# A minibinder for a Halococcus carboxypeptidase regulatory-like domain

The starting design was a 93-residue minibinder that laid its β-sheet against strands and loops of the target, a carboxypeptidase regulatory-like domain-containing protein from Halococcus. All structures here were modelled, and every statement about binding is a prediction drawn from those models, with nothing measured.

Target sequence (possibly a single domain of the protein): MVLIIGHTAAADVAVSPTSKEAPVSDHPGQRSLDVEVSSDGEALDNTAVTIINDKTKDQVFSGFTDSAGQVNVTLPQGKYTVVAQGKSKQTNLNKDQTVGFELNGDERPKG

Starting binder: ELKFKFSENEDLDEEIVKSLKEVFEKVKSLRSFDFAPNKDGKIILVTILVDDEADAEEVKKIFERNSSRGWIQIVKIDSGYLVLIIAPRKKAA

On the binder's first strand, Ser32 hydrogen-bonded to target Lys57 and Gln59, and Asp34 to target Ser62. Binder Asn38, Ile43 and Leu45 gathered around target Phe64, while binder Leu82 rested on target Thr50, Ile52 and Val83. Binder Gln73 and Val75 met the target loop around Gly86. This design was the first lead, and each candidate was built from the current lead and compared with it.

## Candidate 1

With Ser32→Thr + Thr47→Leu + Leu82→Asn, computed binding went down sharply. Leu47 lay against target Thr50 and Ser62 but lacked threonine's hydrogen bonds to Gln59 and Ser62. Polar Asn82 only grazed the largely nonpolar patch that leucine had covered. The binder shifted, and Thr32 made none of serine's hydrogen bonds. Any of these losses could have contributed, and the starting design remained the lead.

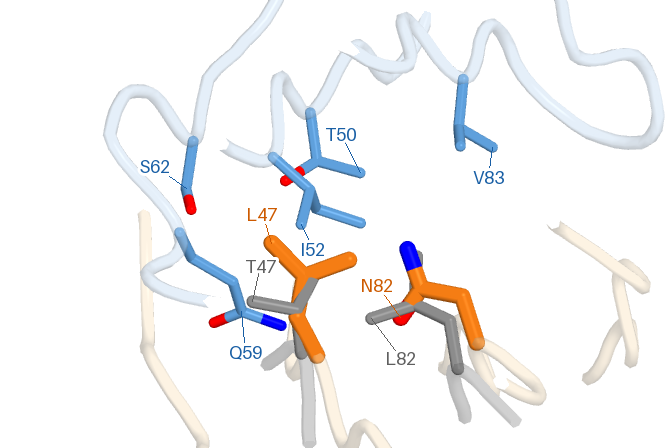
Thr47→Leu and Leu82→Asn near target Thr50, Ile52, Gln59, Ser62 and Val83, with old side chains gray, new ones orange and target residues blue. Each close-up shows one of several predicted models, with close polar atoms joined by dashes; the text follows the consensus of the predictions, so the two can differ.

## Candidate 2

Lys76→Tyr left computed binding about the same. Both side chains merely brushed target Ser88, so the aromatic ring apparently had little to engage. The replacement was not kept.

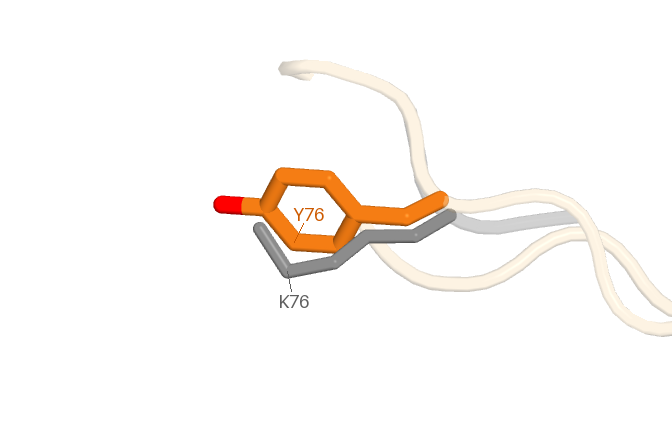
Lys76→Tyr, with no target residue near enough to draw.

## Candidate 3

Ser32→Asp + Pro37→Lys + Ile77→Ala brought a steep drop in computed binding, and the candidate was discarded. Previously, Ser32 had bonded to target Lys57 and Gln59, Pro37 had skimmed target Phe64, and Ile77 had leaned on target Thr81. The variant could not be placed reliably on the target, so its contacts offered no explanation.

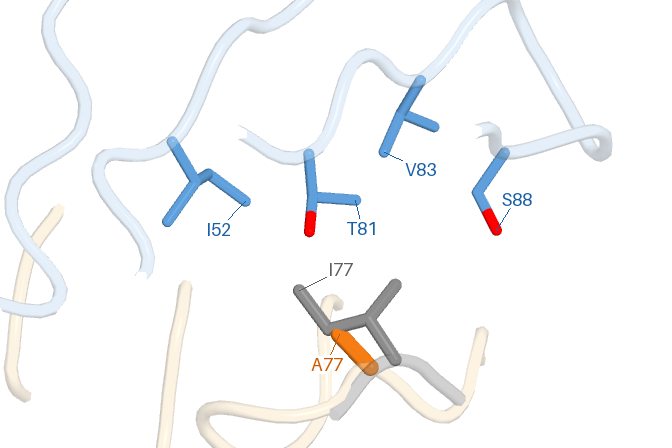
Ile77→Ala, laid onto the earlier design's pose, near target Ile52, Thr81, Val83 and Ser88.

## Candidate 4

Ser32→Thr on its own made no real difference to computed binding. Threonine, which also carries a hydroxyl, preserved the hydrogen bonds to target Gln59 and the Lys57 backbone. This suggested that the damage in candidate 1 had required the other replacements. The lead kept serine.

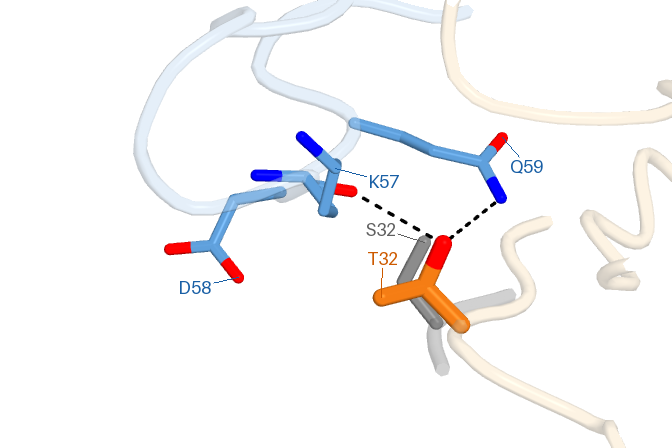
Ser32→Thr beside target Lys57, Asp58 and Gln59.

## Candidate 5

Computed binding went down with Phe33→Leu + Gln73→Leu + Ile77→Pro. Position 33 stayed marginal to the interface, and Pro77 touched target Ile52 as well as Thr81. Leu73 settled against target Gln85 but could not supply glutamine's hydrogen bond to the Gly86 backbone. Binder Ser32 and Asp34 also lost their bonds to target Lys57 and Ser62, respectively. The added packing seemingly failed to offset these polar losses, and the set was dropped.

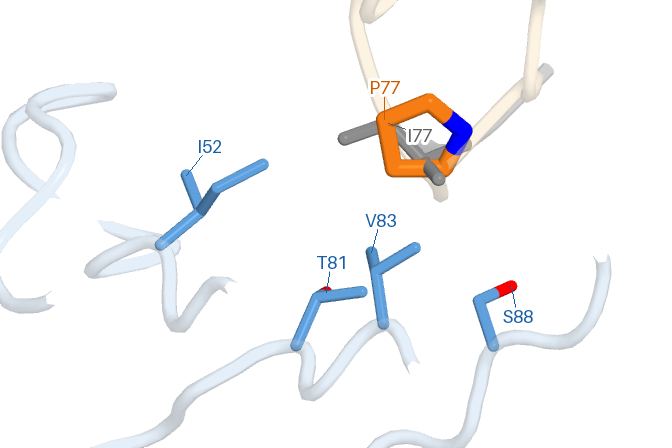
Ile77→Pro near target Ile52, Thr81, Val83 and Ser88.

## Candidate 6

Leu49→Ile + Ile77→Ala + Leu82→Gln sent computed binding far down. Position 49 switched from target Lys57 to Gln59, Ala77 lost hold of Thr81, and binder Ser32 lost its hydrogen bonds. Gln82 bonded to target Thr50 but gave up the packing on Ile52 and Val83. As in candidate 1, a polar residue at 82 accompanied a large decline, though neither candidate isolated it. The lead stood.

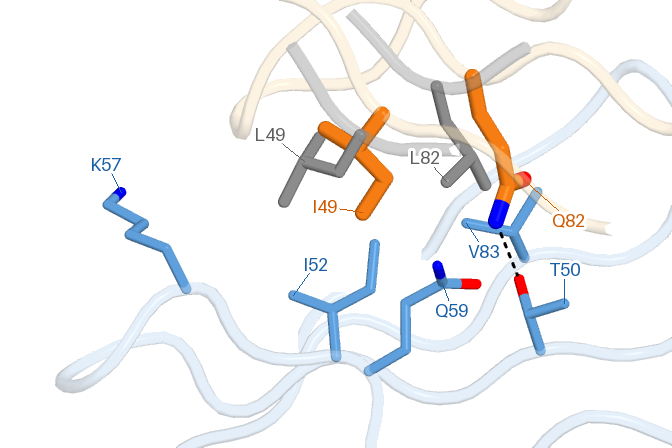
Leu82→Gln and Leu49→Ile near target Thr50, Ile52, Lys57, Gln59 and Val83.

## Candidate 7

For Ala36→Leu + Asn38→Leu + Leu49→Phe, computed binding fell heavily. In the lead, Ala36 sat on target Ser62, Asn38 bonded to target Asn46 and touched Phe64, and Leu49 lay along target Lys57. Added bulk and the loss of asparagine's amide were plausible causes, but no dependable binding arrangement emerged to check them against. None of the replacements was adopted.

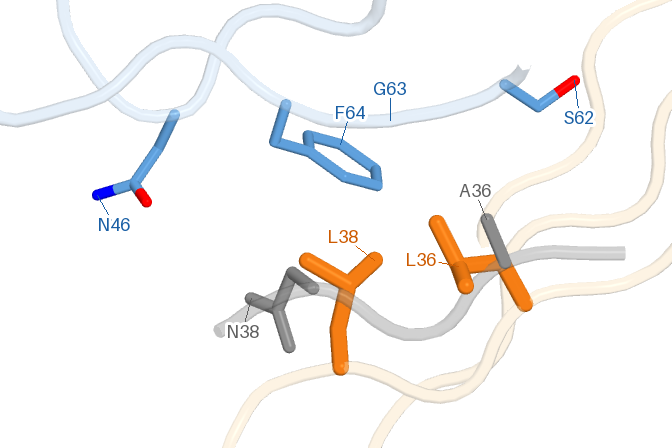
Ala36→Leu and Asn38→Leu near target Asn46, Ser62, Gly63 and Phe64.

## Candidate 8

Ala36→Ile alone lowered computed binding. Isoleucine still touched target Ser62, but binder Asp34 and Thr47 both lost their hydrogen bonds to that serine. The branched side chain probably crowded a spot better suited to a methyl group, so alanine stayed.

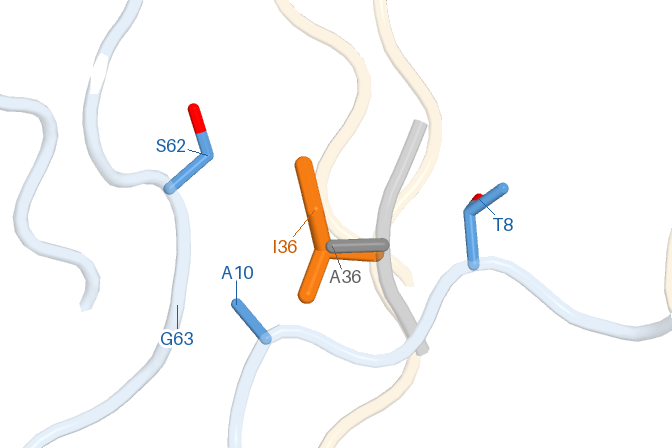
Ala36→Ile, with the old binder laid onto the new pose, near target Thr8, Ala10, Ser62 and Gly63.

## Candidate 9

With Ser68→Pro, computed binding went up. Neither residue at this binder loop position made lasting contact with the target, so the contacts did not explain the gain. Proline restricts the backbone and may have steadied the loop. This candidate became the current lead.

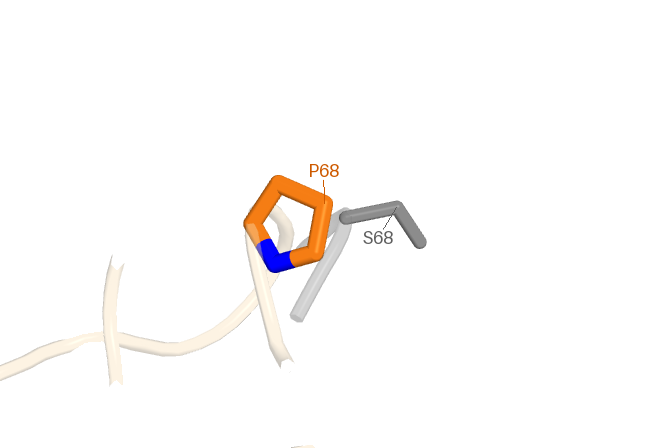
Ser68→Pro, with no target residue within drawing range.

## Candidate 10

Computed binding held roughly level with Leu84→Glu. Leucine had only grazed target Thr50, Val83 and Gln85, whereas glutamate hydrogen-bonded to the Gly86 backbone. The cost of taking a charged group out of water may have cancelled that bond's benefit. Leucine was retained.

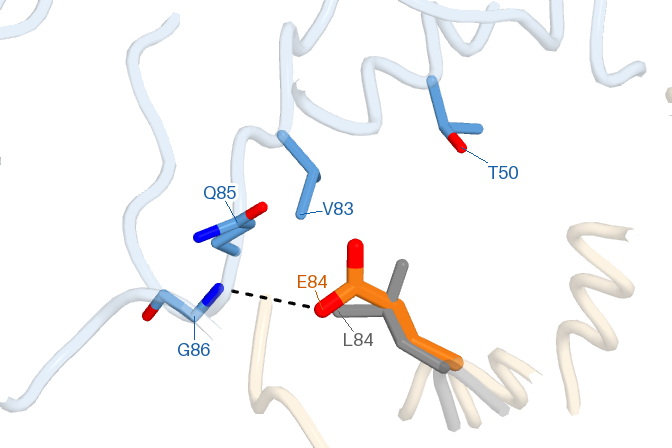
Leu84→Glu near target Thr50, Val83, Gln85 and Gly86.

## Candidate 11

Ser32→Leu reduced computed binding. Leucine lay against target Asp58 and Gln59 in place of serine's hydrogen bonds to Lys57 and Gln59. Binder Asp34 also left target Ser62 and bonded to Gln59 instead. Nonpolar bulk appeared to be a poor substitute for the hydroxyl, and the lead was unchanged.

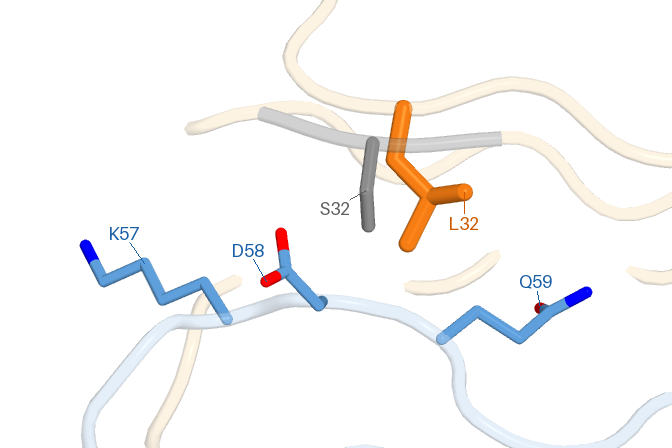
Ser32→Leu beside target Lys57, Asp58 and Gln59.

## Candidate 12

Under Ser32→Ala, computed binding went down and the candidate was set aside. Alanine touched target Gln59 without serine's hydrogen bonds, and binder Thr47 lost its backbone bond to Gln59 and its bond to Ser62. Since small and large nonpolar residues both did worse while threonine was tolerated, the hydroxyl seemed to matter more than size.

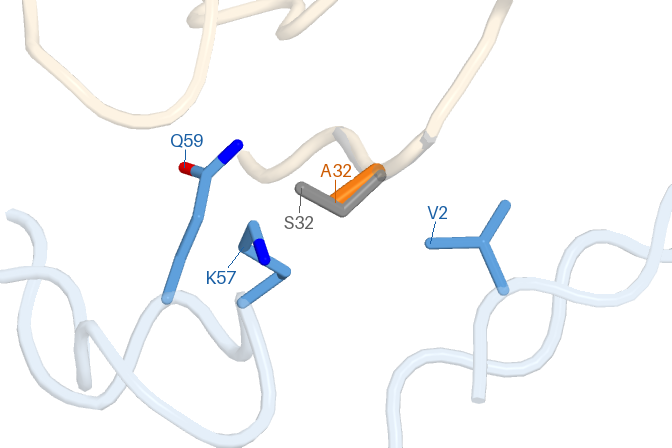
Ser32→Ala, with the old binder laid onto the new pose, near target Val2, Lys57 and Gln59.

## Candidate 13

Leu45→Ala + Val75→His + Asp78→Glu raised computed binding. Ala45 kept contact with target Phe64 but no longer reached Ala48 or Ser62. His75 preserved valine's packing on target Val83 and Gly86, extended it to Lys87, and hydrogen-bonded to the Gln85 backbone. Glu78 lay against target Asp54 and Gln90 without aspartate's bond to Gln90.

Elsewhere, binder Trp71 and Ile86 gained contact with target Gln85, and binder Ser79 with target Asp54. Binder Thr47 lost its bond to target Ser62, and Leu82 left target Thr50. A closer fit around the Gln85 loop may have outweighed these losses, though no single replacement could be credited. All three entered the new lead, alongside Pro68.

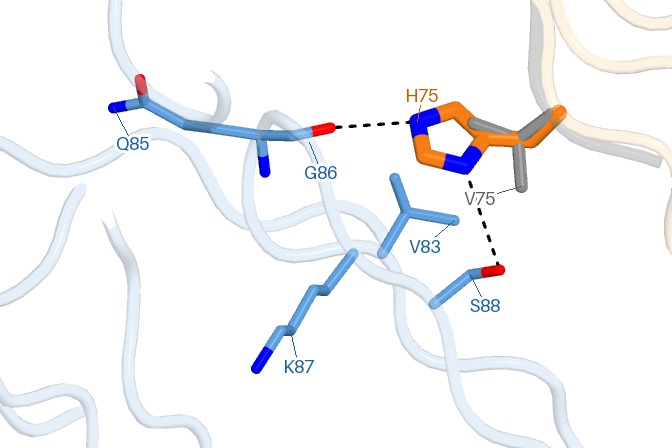
Val75→His, with the old binder laid onto the new pose, near target Val83, Gln85, Gly86, Lys87 and Ser88.

## Candidate 14

Glu8→Lys had no appreciable effect on computed binding. This position on the binder's first helix had no stable target contact with either charge, which probably explained the indifference. Glutamate stayed.

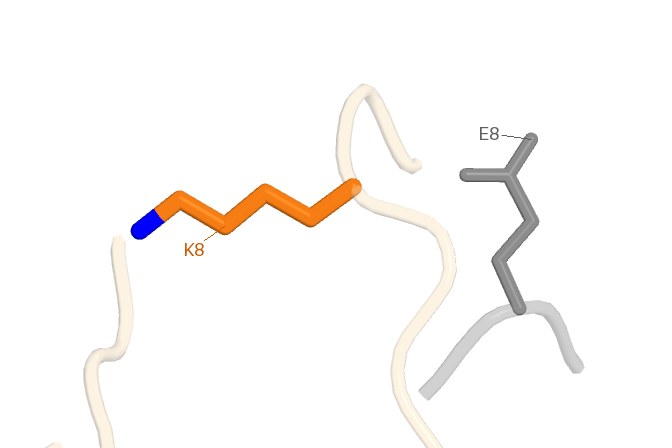
Glu8→Lys, with the old binder laid onto the new pose and no target residue close enough to show.

## Candidate 15

After Ile43→Leu, computed binding went down. Both isomers rested on target Phe64, so the contacts alone did not account for the decline. Isoleucine's β-branching may have suited the binder strand or the fit against the ring better, and it was retained.

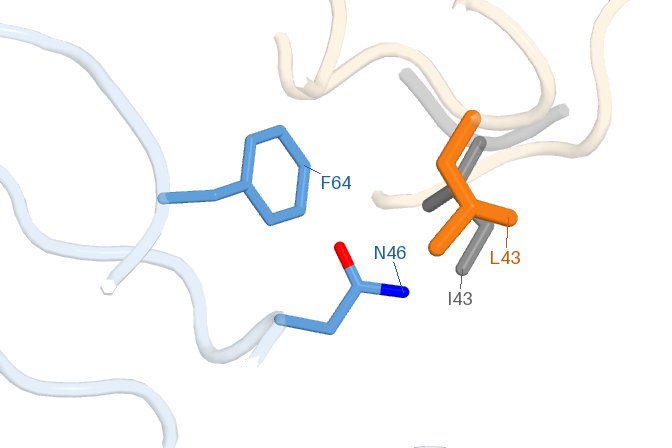
Ile43→Leu near target Asn46 and Phe64.

## Candidate 16

Ile86→Val weakened computed binding. The binder's isoleucine had spanned target Ala48, Gln85 and Pro109, but the shorter valine reached only Pro109. Binder Ser79 also lost touch with target Asp54. The extra carbon apparently helped fill the space between these target segments, so the lead kept it.

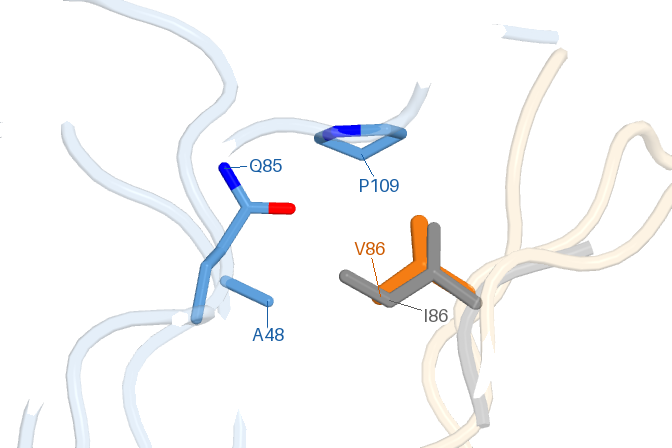
Ile86→Val near target Ala48, Gln85 and Pro109.

## Candidate 17

Computed binding declined with Ala45→Leu + His75→Val + Leu84→Gln, and the current lead held. Leu45 regained target Ala48, and Gln84 touched target Gln85 as leucine had. Val75 lacked histidine's contact with target Lys87 and its bond to the Gln85 backbone. Binder Gln73 recovered its bond to target Gly86, but binder Ile86 lost Gln85. The result was consistent with His75 and Ala45 being useful, without separating them from each other or from position 84.

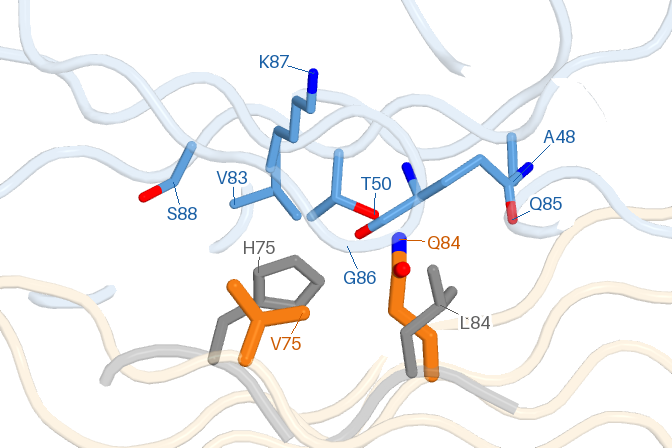
His75→Val and Leu84→Gln near target Thr50, Val83, Gln85, Gly86 and Lys87.

## The best design and what the target favors

Candidate 13 was the best overall, carrying Leu45→Ala + Ser68→Pro + Val75→His + Asp78→Glu. Its computed binding was higher than the starting design's, and its interface was modelled with confidence.

Final binder: ELKFKFSENEDLDEEIVKSLKEVFEKVKSLRSFDFAPNKDGKIIAVTILVDDEADAEEVKKIFERNSPRGWIQIHKIESGYLVLIIAPRKKAA

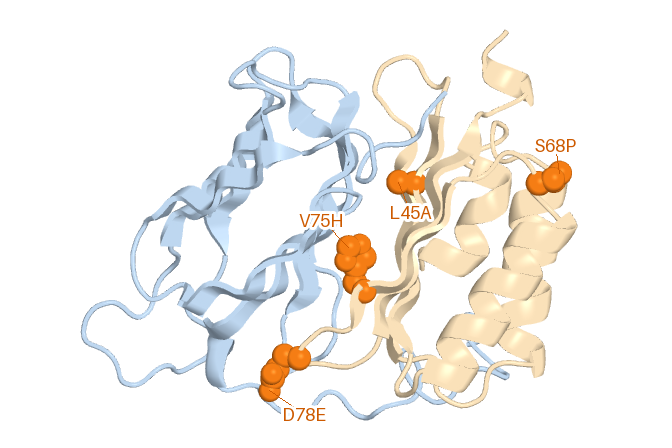
The whole final complex, with the target pale blue, the binder pale orange and side chains that differ from the start as orange spheres.

Along target Lys57, Gln59 and Ser62, the predictions favored a polar, close-fitting binder surface. That meant serine or threonine at 32 and a small residue at 36, with Asp34 and Thr47 supplying further hydrogen bonds. Binder Asp51 also formed a salt bridge with target Lys57 in the final model.

Around this polar stretch, precise side-chain shape appeared to matter. Isoleucine was preferred at binder position 43, against target Phe64, and at 86, against target Ala48, Gln85 and Pro109. The evidence for Leu82 over target Ile52 and Val83, His75 at the Gln85 loop, and Ala45 and Glu78 came only from combined replacements. Pro68 helped without touching the target.

The predictions argued against nonpolar residues at binder position 32, bulk at 36, leucine at 43 and a shorter side chain at 86. Less certainly, they also disfavored polar residues at 82 and trimming Ile77 to alanine.